Editing a nanobody against a Bacteroidota arsenate reductase

A glutamine on one of the target's strands sat at the heart of the site, met by CDR3 of the starting nanobody and surrounded by loops and helices. The target was a glutaredoxin-type arsenate reductase from Bacteroidota, possibly just one domain of it. All structures and effects of edits were inferred by computation, and none was measured.

Target: MMIQILHNNRCSKSRCALQYLENEHIAHQVIPYLENPLNKEELRELINKLGITPEALVRKNEAVYKEHYQDKTFSDEEWISILTENPILIERPIVIKGNKAVIGRPLETVVELLKA

Starting nanobody: EVQLQASGGGLVQAGGSLRLSCAASRSVSSTYNMGWYRQAPGKQRELVASISSGGGTNYPDSVKGRFAISRDNAENTVYLQMNSLKPEDTAVYYCNTWRLFSPSFWGQGTQVTVSS

Predicted structure:
Amino acid sequence: MMIQILHNNRCSKSRCALQYLENEHIAHQVIPYLENPLNKEELRELINKLGITPEALVRKNEAVYKEHYQDKTFSDEEWISILTENPILIERPIVIKGNKAVIGRPLETVVELLKA
Amino acid sequence: EVQLQASGGGLVQAGGSLRLSCAASRSVSSTYNMGWYRQAPGKQRELVASISSGGGTNYPDSVKGRFAISRDNAENTVYLQMNSLKPEDTAVYYCNTWRLFSPSFWGQGTQVTVSS
């Protein structure tokens, strides 16, 4: 089963997860989601694999969140639109294996996913 | 299995241009994203251009305005037009196709060397 990782090289947790894949010689594809953003259907499927709400995927310490979205209420579909328009808001890393995905925070979540 | 062949590399003077081609051995679904990566000795492979399944293009700041990616579905080929080349663009260039939740494919590299 092929492994995919949504990766941000400026993020230490993302680099940690990628390094783990490389050190363990696990075949994987890096998904450059910041340069090539997910469309809405891809994001819905990712959220389904994660088993979380769209809002739970949002990085609330980002400037764009604080400036435009803080202290407002949005539906799940509205959050999906916001995340597609602002990929920096998507929590990272995300590791995908088959029908499941995890946010790699902490790294143990990635280790457990890959053992399944 | 899809095989990708990258070509068009070579030696060029700073300020010059090159056009790289990446031909697929069979039709790649229009739902796949395509991209070009480069790797210089001692550095990590980095994305330099992508074209989404919807036709959107993206570039990192280091090449924005100088590089242009395009695809020709009739020829199963992706191109990278590289203008205003600099010595720091010297690297092996690789093409890649991917789709989230699907297997990915890589081409063998083509060397680009920018002198002076």

Numbering ran sequentially along each chain, with no antibody scheme. Each candidate was built on the best design so far, called the reference, and every edit was to the binder.

The first candidate carried Gly54→Arg, at a CDR2 position with no steady target contact. All told, it was predicted to bind more strongly, and it became the reference. Arg54 hydrogen-bonded to the backbone of target Pro37, its length probably bringing that loop within reach.

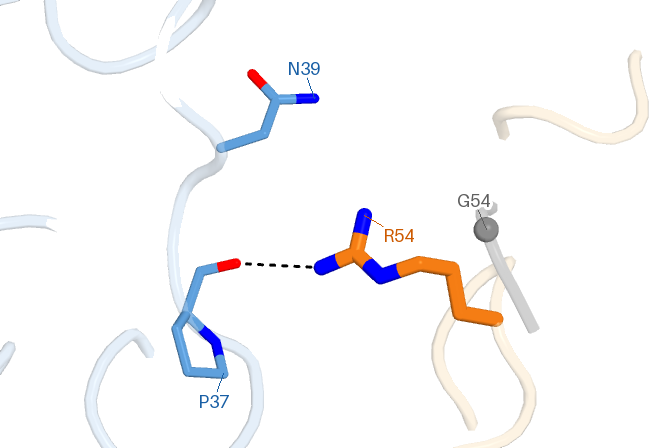
Gly54→Arg near target Pro37 and Asn39, with the old side chain gray, the new one orange and target residues blue. Throughout, dashed lines are the polar contacts of just the one model drawn; the text follows the consensus of the predictions, so the two can differ.

Next came Asn33→Tyr in CDR1 and Asn58→His in CDR2. Asn33 had no steady partner, while Asn58 lay against target Glu35. Neither candidate nor reference emerged as the better predicted binder, so the reference stayed. In a shifted pose, Tyr33 rested on target Ile31, Pro32 and Asn36, while His58 met Leu18 and Val30 and hydrogen-bonded to Glu22. Contacts lost elsewhere may have offset these gains.

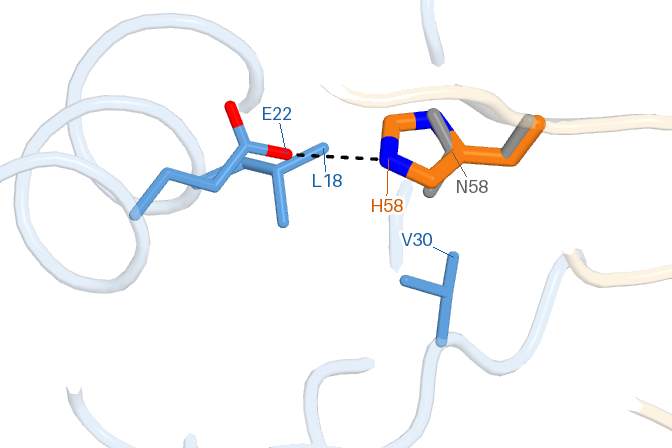
Asn58→His by target Leu18, Glu22 and Val30, with the old binder overlaid on the new pose.

Arg54→Lys was then paired with Phe101→Ile. Arg54 had held the target's Pro37 backbone. Phe101, in CDR3, had nestled among target Glu42, Glu45, Leu46, Lys49 and Ile96, its backbone bonded to Gln4. There was reason to expect far weaker binding. No reliable pose emerged. Isoleucine may have filled the ring's pocket poorly, though the edits could not be separated.

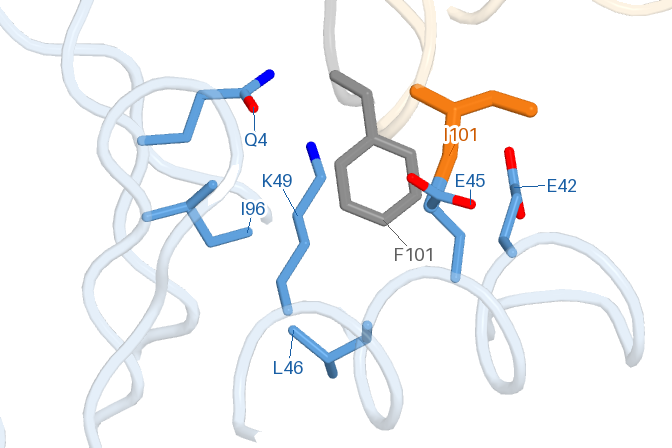
Phe101→Ile with target Gln4, Glu42, Glu45, Leu46, Lys49 and Ile96.

Arg54→Phe and Phe101→Tyr replaced the same loop contact and pocket ring. The computed verdict was destabilizing for binding. Phe54 found no lasting partner. Tyr101 kept the pocket contacts and added hydrogen bonds to the backbone of target Glu42 and Leu46. Losing the arginine's bond, or burying a hydroxyl, may have outweighed them.

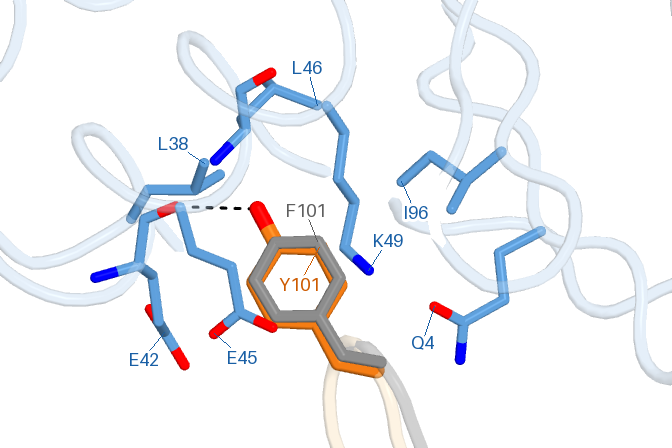
Phe101→Tyr among target Gln4, Leu38, Glu42, Glu45, Leu46, Lys49 and Ile96.

Asn33→Tyr returned with Asn58→Leu, replacing the idle CDR1 residue and the one against target Glu35. Overall, this candidate was predicted to bind more strongly, and both edits were carried forward. The pose shifted, setting Tyr33 on target Ile31, Pro32 and Asn36, and Leu58 on Leu18 and Val30. Binder Tyr37 gained target Met2 and the His28 backbone. Only position 58 differed from the histidine candidate, suggesting that leucine suited this hydrophobic patch better.

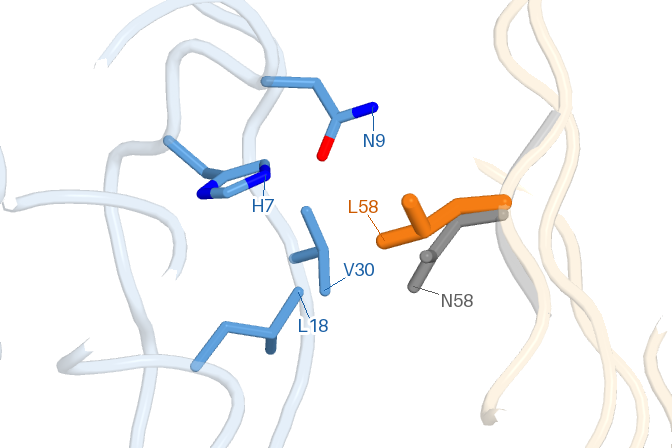
Asn58→Leu near target His7, Asn9, Leu18 and Val30, with the old binder overlaid on the new pose.

Another candidate combined Ser30→Asp, Tyr33→Phe, Ser53→Asp and Leu58→Met. Both serines had hydrogen-bonded to target Asn36, Ser30 through its backbone. Tyr33 had covered target Ile31, Pro32 and Asn36, and Leu58 the Leu18 and Val30 patch. Of the two designs, the reference was by far the better predicted binder. Without a dependable pose for the candidate, no single edit could be blamed.

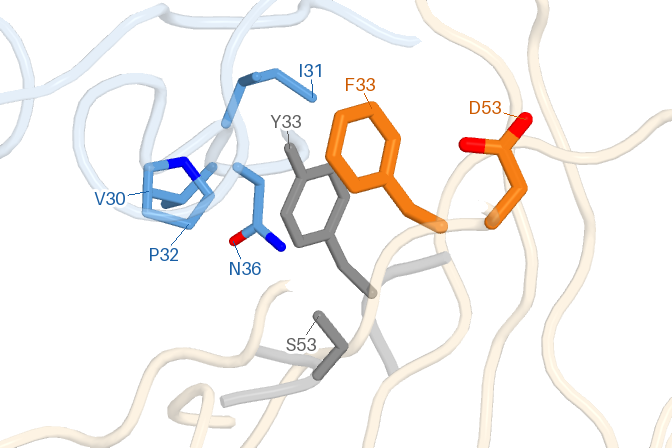
Tyr33→Phe and Ser53→Asp near target Val30, Ile31, Pro32 and Asn36.

Tyr33→Lys and Phe101→Gly replaced the rings lying over target Pro32 and in the Leu46 pocket. Binding was expected to be much weaker. The complex could not be modelled with confidence, plausibly because two broad packing surfaces vanished together.

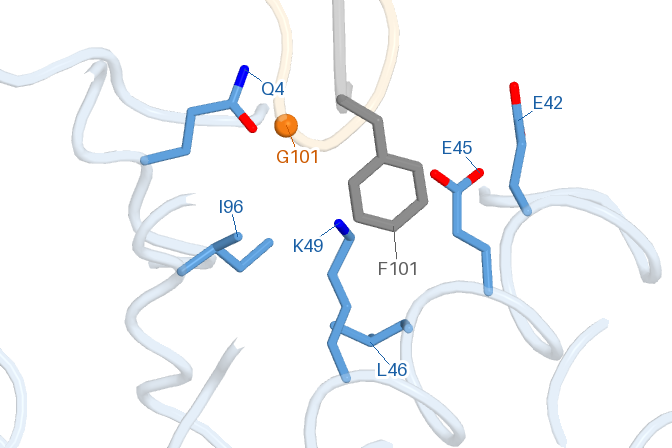
Phe101→Gly with target Gln4, Glu42, Glu45, Leu46, Lys49 and Ile96.

Ser104→Ile stood alone, at a CDR3 residue that had hydrogen-bonded to target Gln29. The predicted effect was strongly destabilizing. Ile104 pressed against target Met2 and Gln29 without that bond, and binder Tyr37 lost Met2 and the His28 backbone. The branched side chain may have crowded this corner.

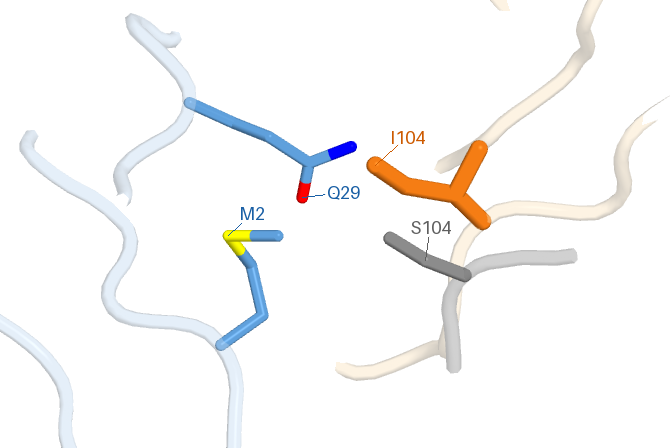
Ser104→Ile beside target Met2 and Gln29.

Tyr33→Ile came with Ser102→Phe. Tyr33 had spanned target Ile31, Pro32 and Asn36, whereas Ser102 only grazed Met1 and Gln4. On balance, the candidate was predicted to bind more weakly. The pose moved, Ile33 merely brushed target Asn36, and Phe102 bonded to Gln4 through its backbone. Isoleucine was perhaps too short to stand in for the ring.

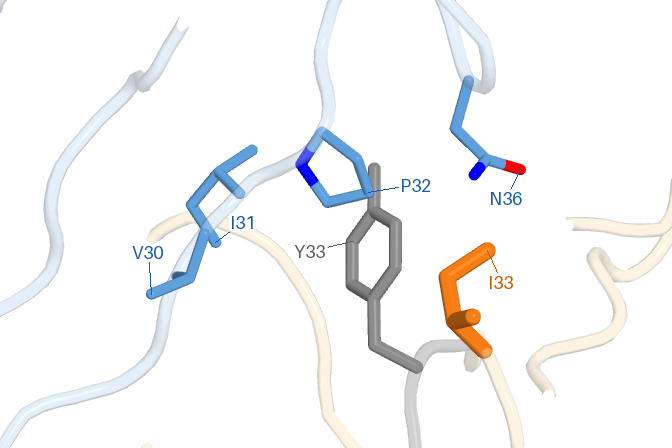
Tyr33→Ile near target Val30, Ile31, Pro32 and Asn36.

Ser53→Arg changed a CDR2 residue hydrogen-bonded to target Asn36. Between candidate and reference, the prediction heavily favored the reference. Arg53 kept the bond and added packing on Asn36, while binder Leu58 traded target Leu18 for Asn9. These modest changes did not explain so large a drop.

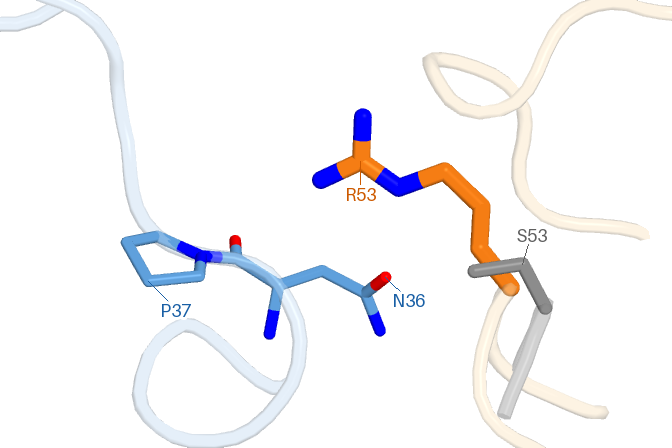
Ser53→Arg beside target Asn36 and Pro37.

Tyr33→Arg and Gly56→Ser altered the ring over target Ile31 and Pro32 and a glycine skimming Glu35. There was reason to expect much weaker binding. In a shifted pose, Arg33 made a salt bridge with target Glu42 and bonded to the Pro37 backbone, while Ser56 had no steady partner. The new polar links apparently could not repay the lost ring packing and Tyr37 contacts.

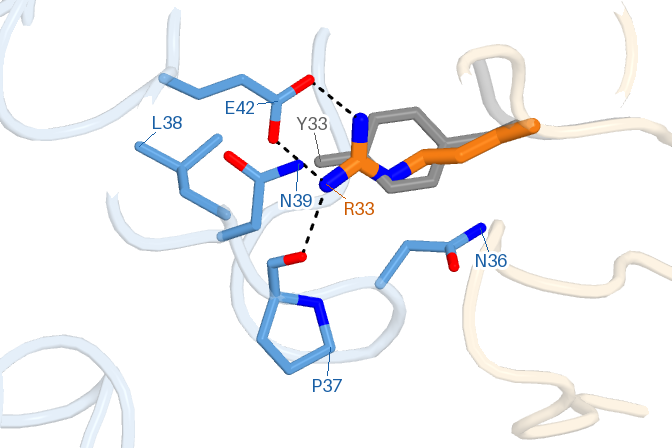
Tyr33→Arg near target Asn36, Pro37, Leu38, Asn39 and Glu42, with the old binder overlaid on the new pose.

Tyr33→His, Gly56→Asn, Leu58→Ile and Leu100→Tyr came together. The old residues had respectively covered target Ile31 and Pro32, skimmed Glu35, met Leu18 and Val30, and sat among Ile31, Leu38 and Glu42. The computed verdict was severely destabilizing. Tyr100 reached further, to target Leu6, Pro37 and the Asn36 backbone. But the pose moved, His33 and Asn56 touched little or nothing, and Ile58 lay on target Glu35. Vacating two hydrophobic patches probably cost more than was gained.

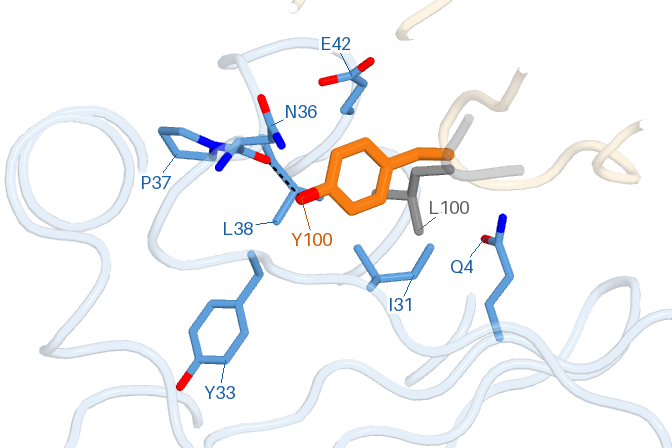
Leu100→Tyr with target Gln4, Ile31, Tyr33, Asn36, Pro37, Leu38 and Glu42.

Ser53→Thr and Ser104→Tyr replaced the serines bonded to target Asn36 and Gln29. Taken together, they were predicted to weaken binding. Thr53 kept its bond. Tyr104 gave up Gln29 and leaned on target Met2, which binder Tyr37 lost, again suggesting crowding.

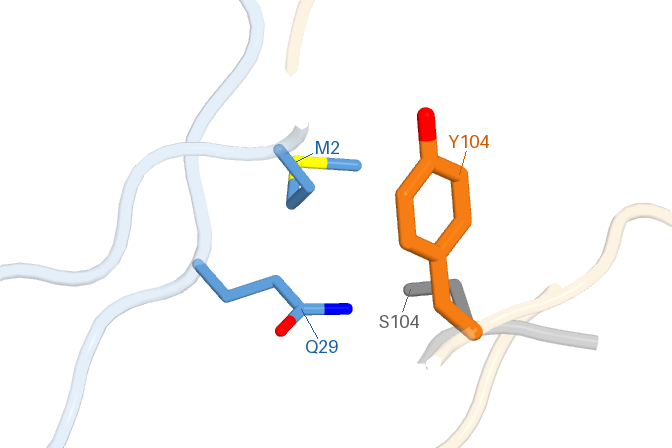
Ser104→Tyr beside target Met2 and Gln29.

Ser53→Asp reappeared with Gly56→Thr, at the positions bonding to target Asn36 and skimming Glu35. The better predicted binder was the candidate, which became the reference. Asp53 retained the Asn36 bond and Thr56 added one to Glu35, although binder Leu58 lost target Leu18. Short polar side chains seemed to suit this loop, but neither edit was isolated.

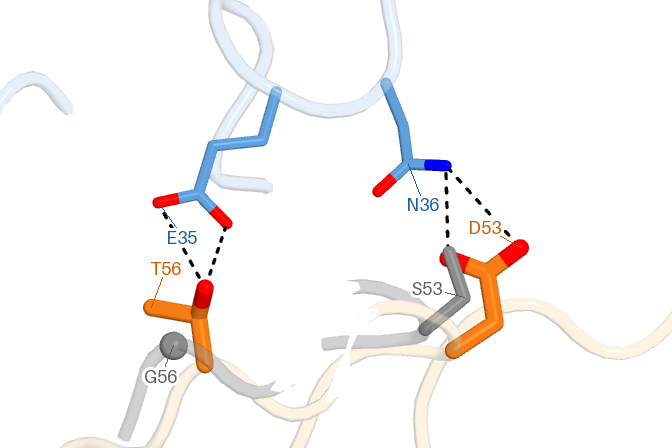
Ser53→Asp and Gly56→Thr beside target Glu35 and Asn36.

Asp53→Asn was paired with Asn96→Phe in CDR3. Asp53 had bonded to target Asn36, and Asn96 had lightly touched Met2 and Gln29. Binding was expected to be far weaker. The new residues only brushed Asn36 and Gln29, respectively, and binder Thr56 and Trp98 lost their bonds to target Glu35 and the Val30 backbone. Either edit might have loosened this network.

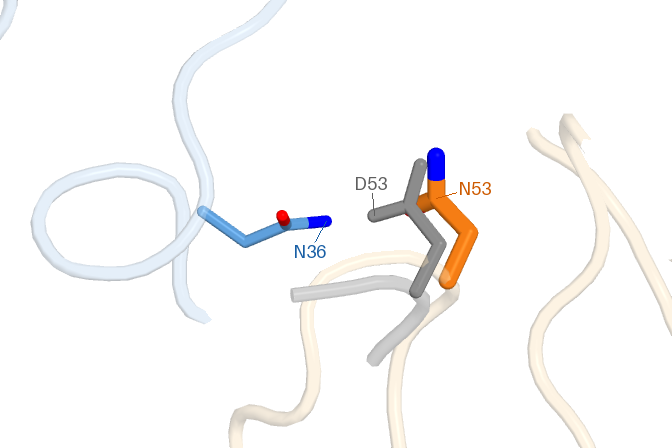
Asp53→Asn beside target Asn36, with the old binder overlaid on the new pose.

Leu58→Tyr, Trp98→Phe, Pro103→Glu and Ser104→Pro formed the next candidate. Leu58 had touched target Asn9 and Val30, and Trp98 had lain on Gln29 and bonded to the Val30 backbone. Pro103 only grazed target Met1, and Ser104 Met2 and Gln29. The set was computed to stabilize binding and was carried forward. Tyr58 covered target Leu18 and Val30 and hydrogen-bonded to Glu22, and Phe98 rested on Gln29 and Ile31. Glu103 met Met1 and bonded to the Met2 backbone, while Pro104 sat against Met2. A better grip at both sites probably helped, though the credit could not be divided.

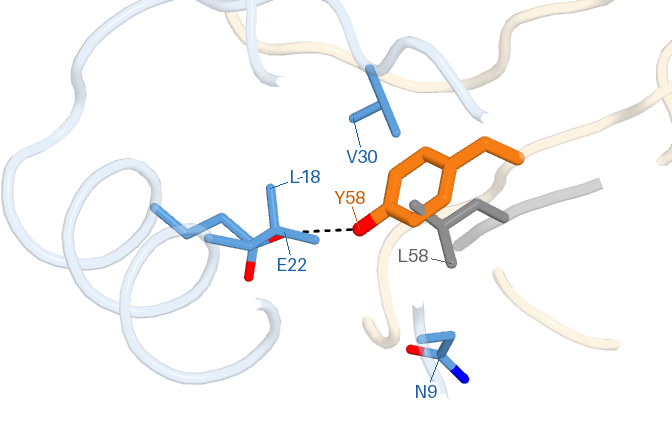
Leu58→Tyr near target Asn9, Leu18, Glu22 and Val30.

Arg54→Pro, Tyr58→Leu, Phe98→Leu and Glu103→Asp followed. Arg54 had by then bonded to the backbone of target Glu35, and the others held the contacts just described. All told, the candidate was predicted to bind far more weakly. Leu98 and Asp103 kept their predecessors' partners, but Pro54 and Leu58 had no steady ones, pointing to CDR2 as the likelier cause.

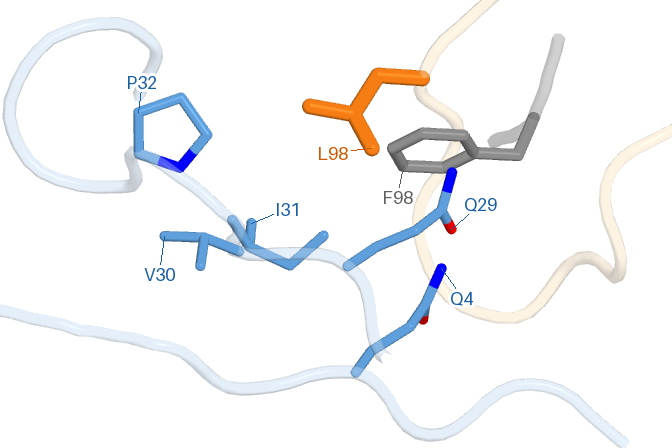
Phe98→Leu with target Gln4, Gln29, Val30, Ile31 and Pro32.

The best design overall carried Asn33→Tyr, Ser53→Asp, Gly54→Arg, Gly56→Thr, Asn58→Tyr, Trp98→Phe, Pro103→Glu and Ser104→Pro. Its interface was modelled with confidence, and it was predicted to bind far better than the start.

Final sequence: EVQLQASGGGLVQAGGSLRLSCAASRSVSSTYYMGWYRQAPGKQRELVASISDRGTTYYPDSVKGRFAISRDNAENTVYLQMNSLKPEDTAVYYCNTFRLFSEPFWGQGTQVTVSS

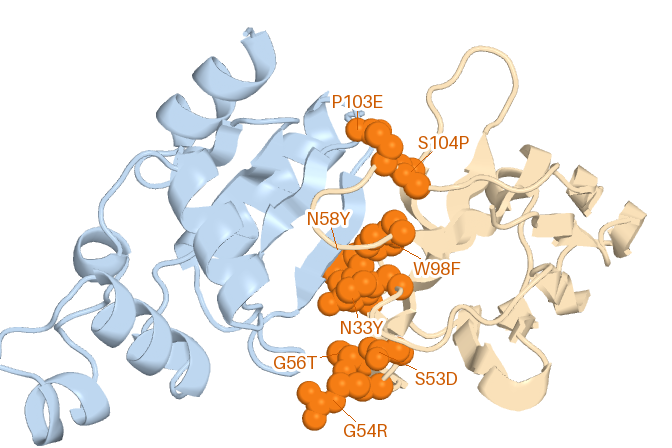
The whole final complex, with the target pale blue, the binder pale orange and side chains that differ from the start as orange spheres.

The predictions favored a binder with Phe101 in the target's pocket around Leu46 and Ile96, Leu100 and Phe98 on target Ile31, and CDR3 backbone bonds to Gln4. They favored Tyr33 over target Ile31 and Pro32, and at position 58 a hydrophobic surface for Leu18 and Val30, with tyrosine also reaching Glu22. The target's Glu35 to Pro37 loop suited hydrogen-bonding partners, namely binder Ser52, Arg54 and Thr56. Its N-terminus suited Glu103 and a compact Pro104, with framework Tyr37 left against Met2. The clearest things to avoid were arginine at 53 and isoleucine at 104. Replacing Tyr33, Arg54 or Phe101 also always went with weaker predicted binding, though only in combination with other edits, and extra polar contacts alone were no guarantee of a gain.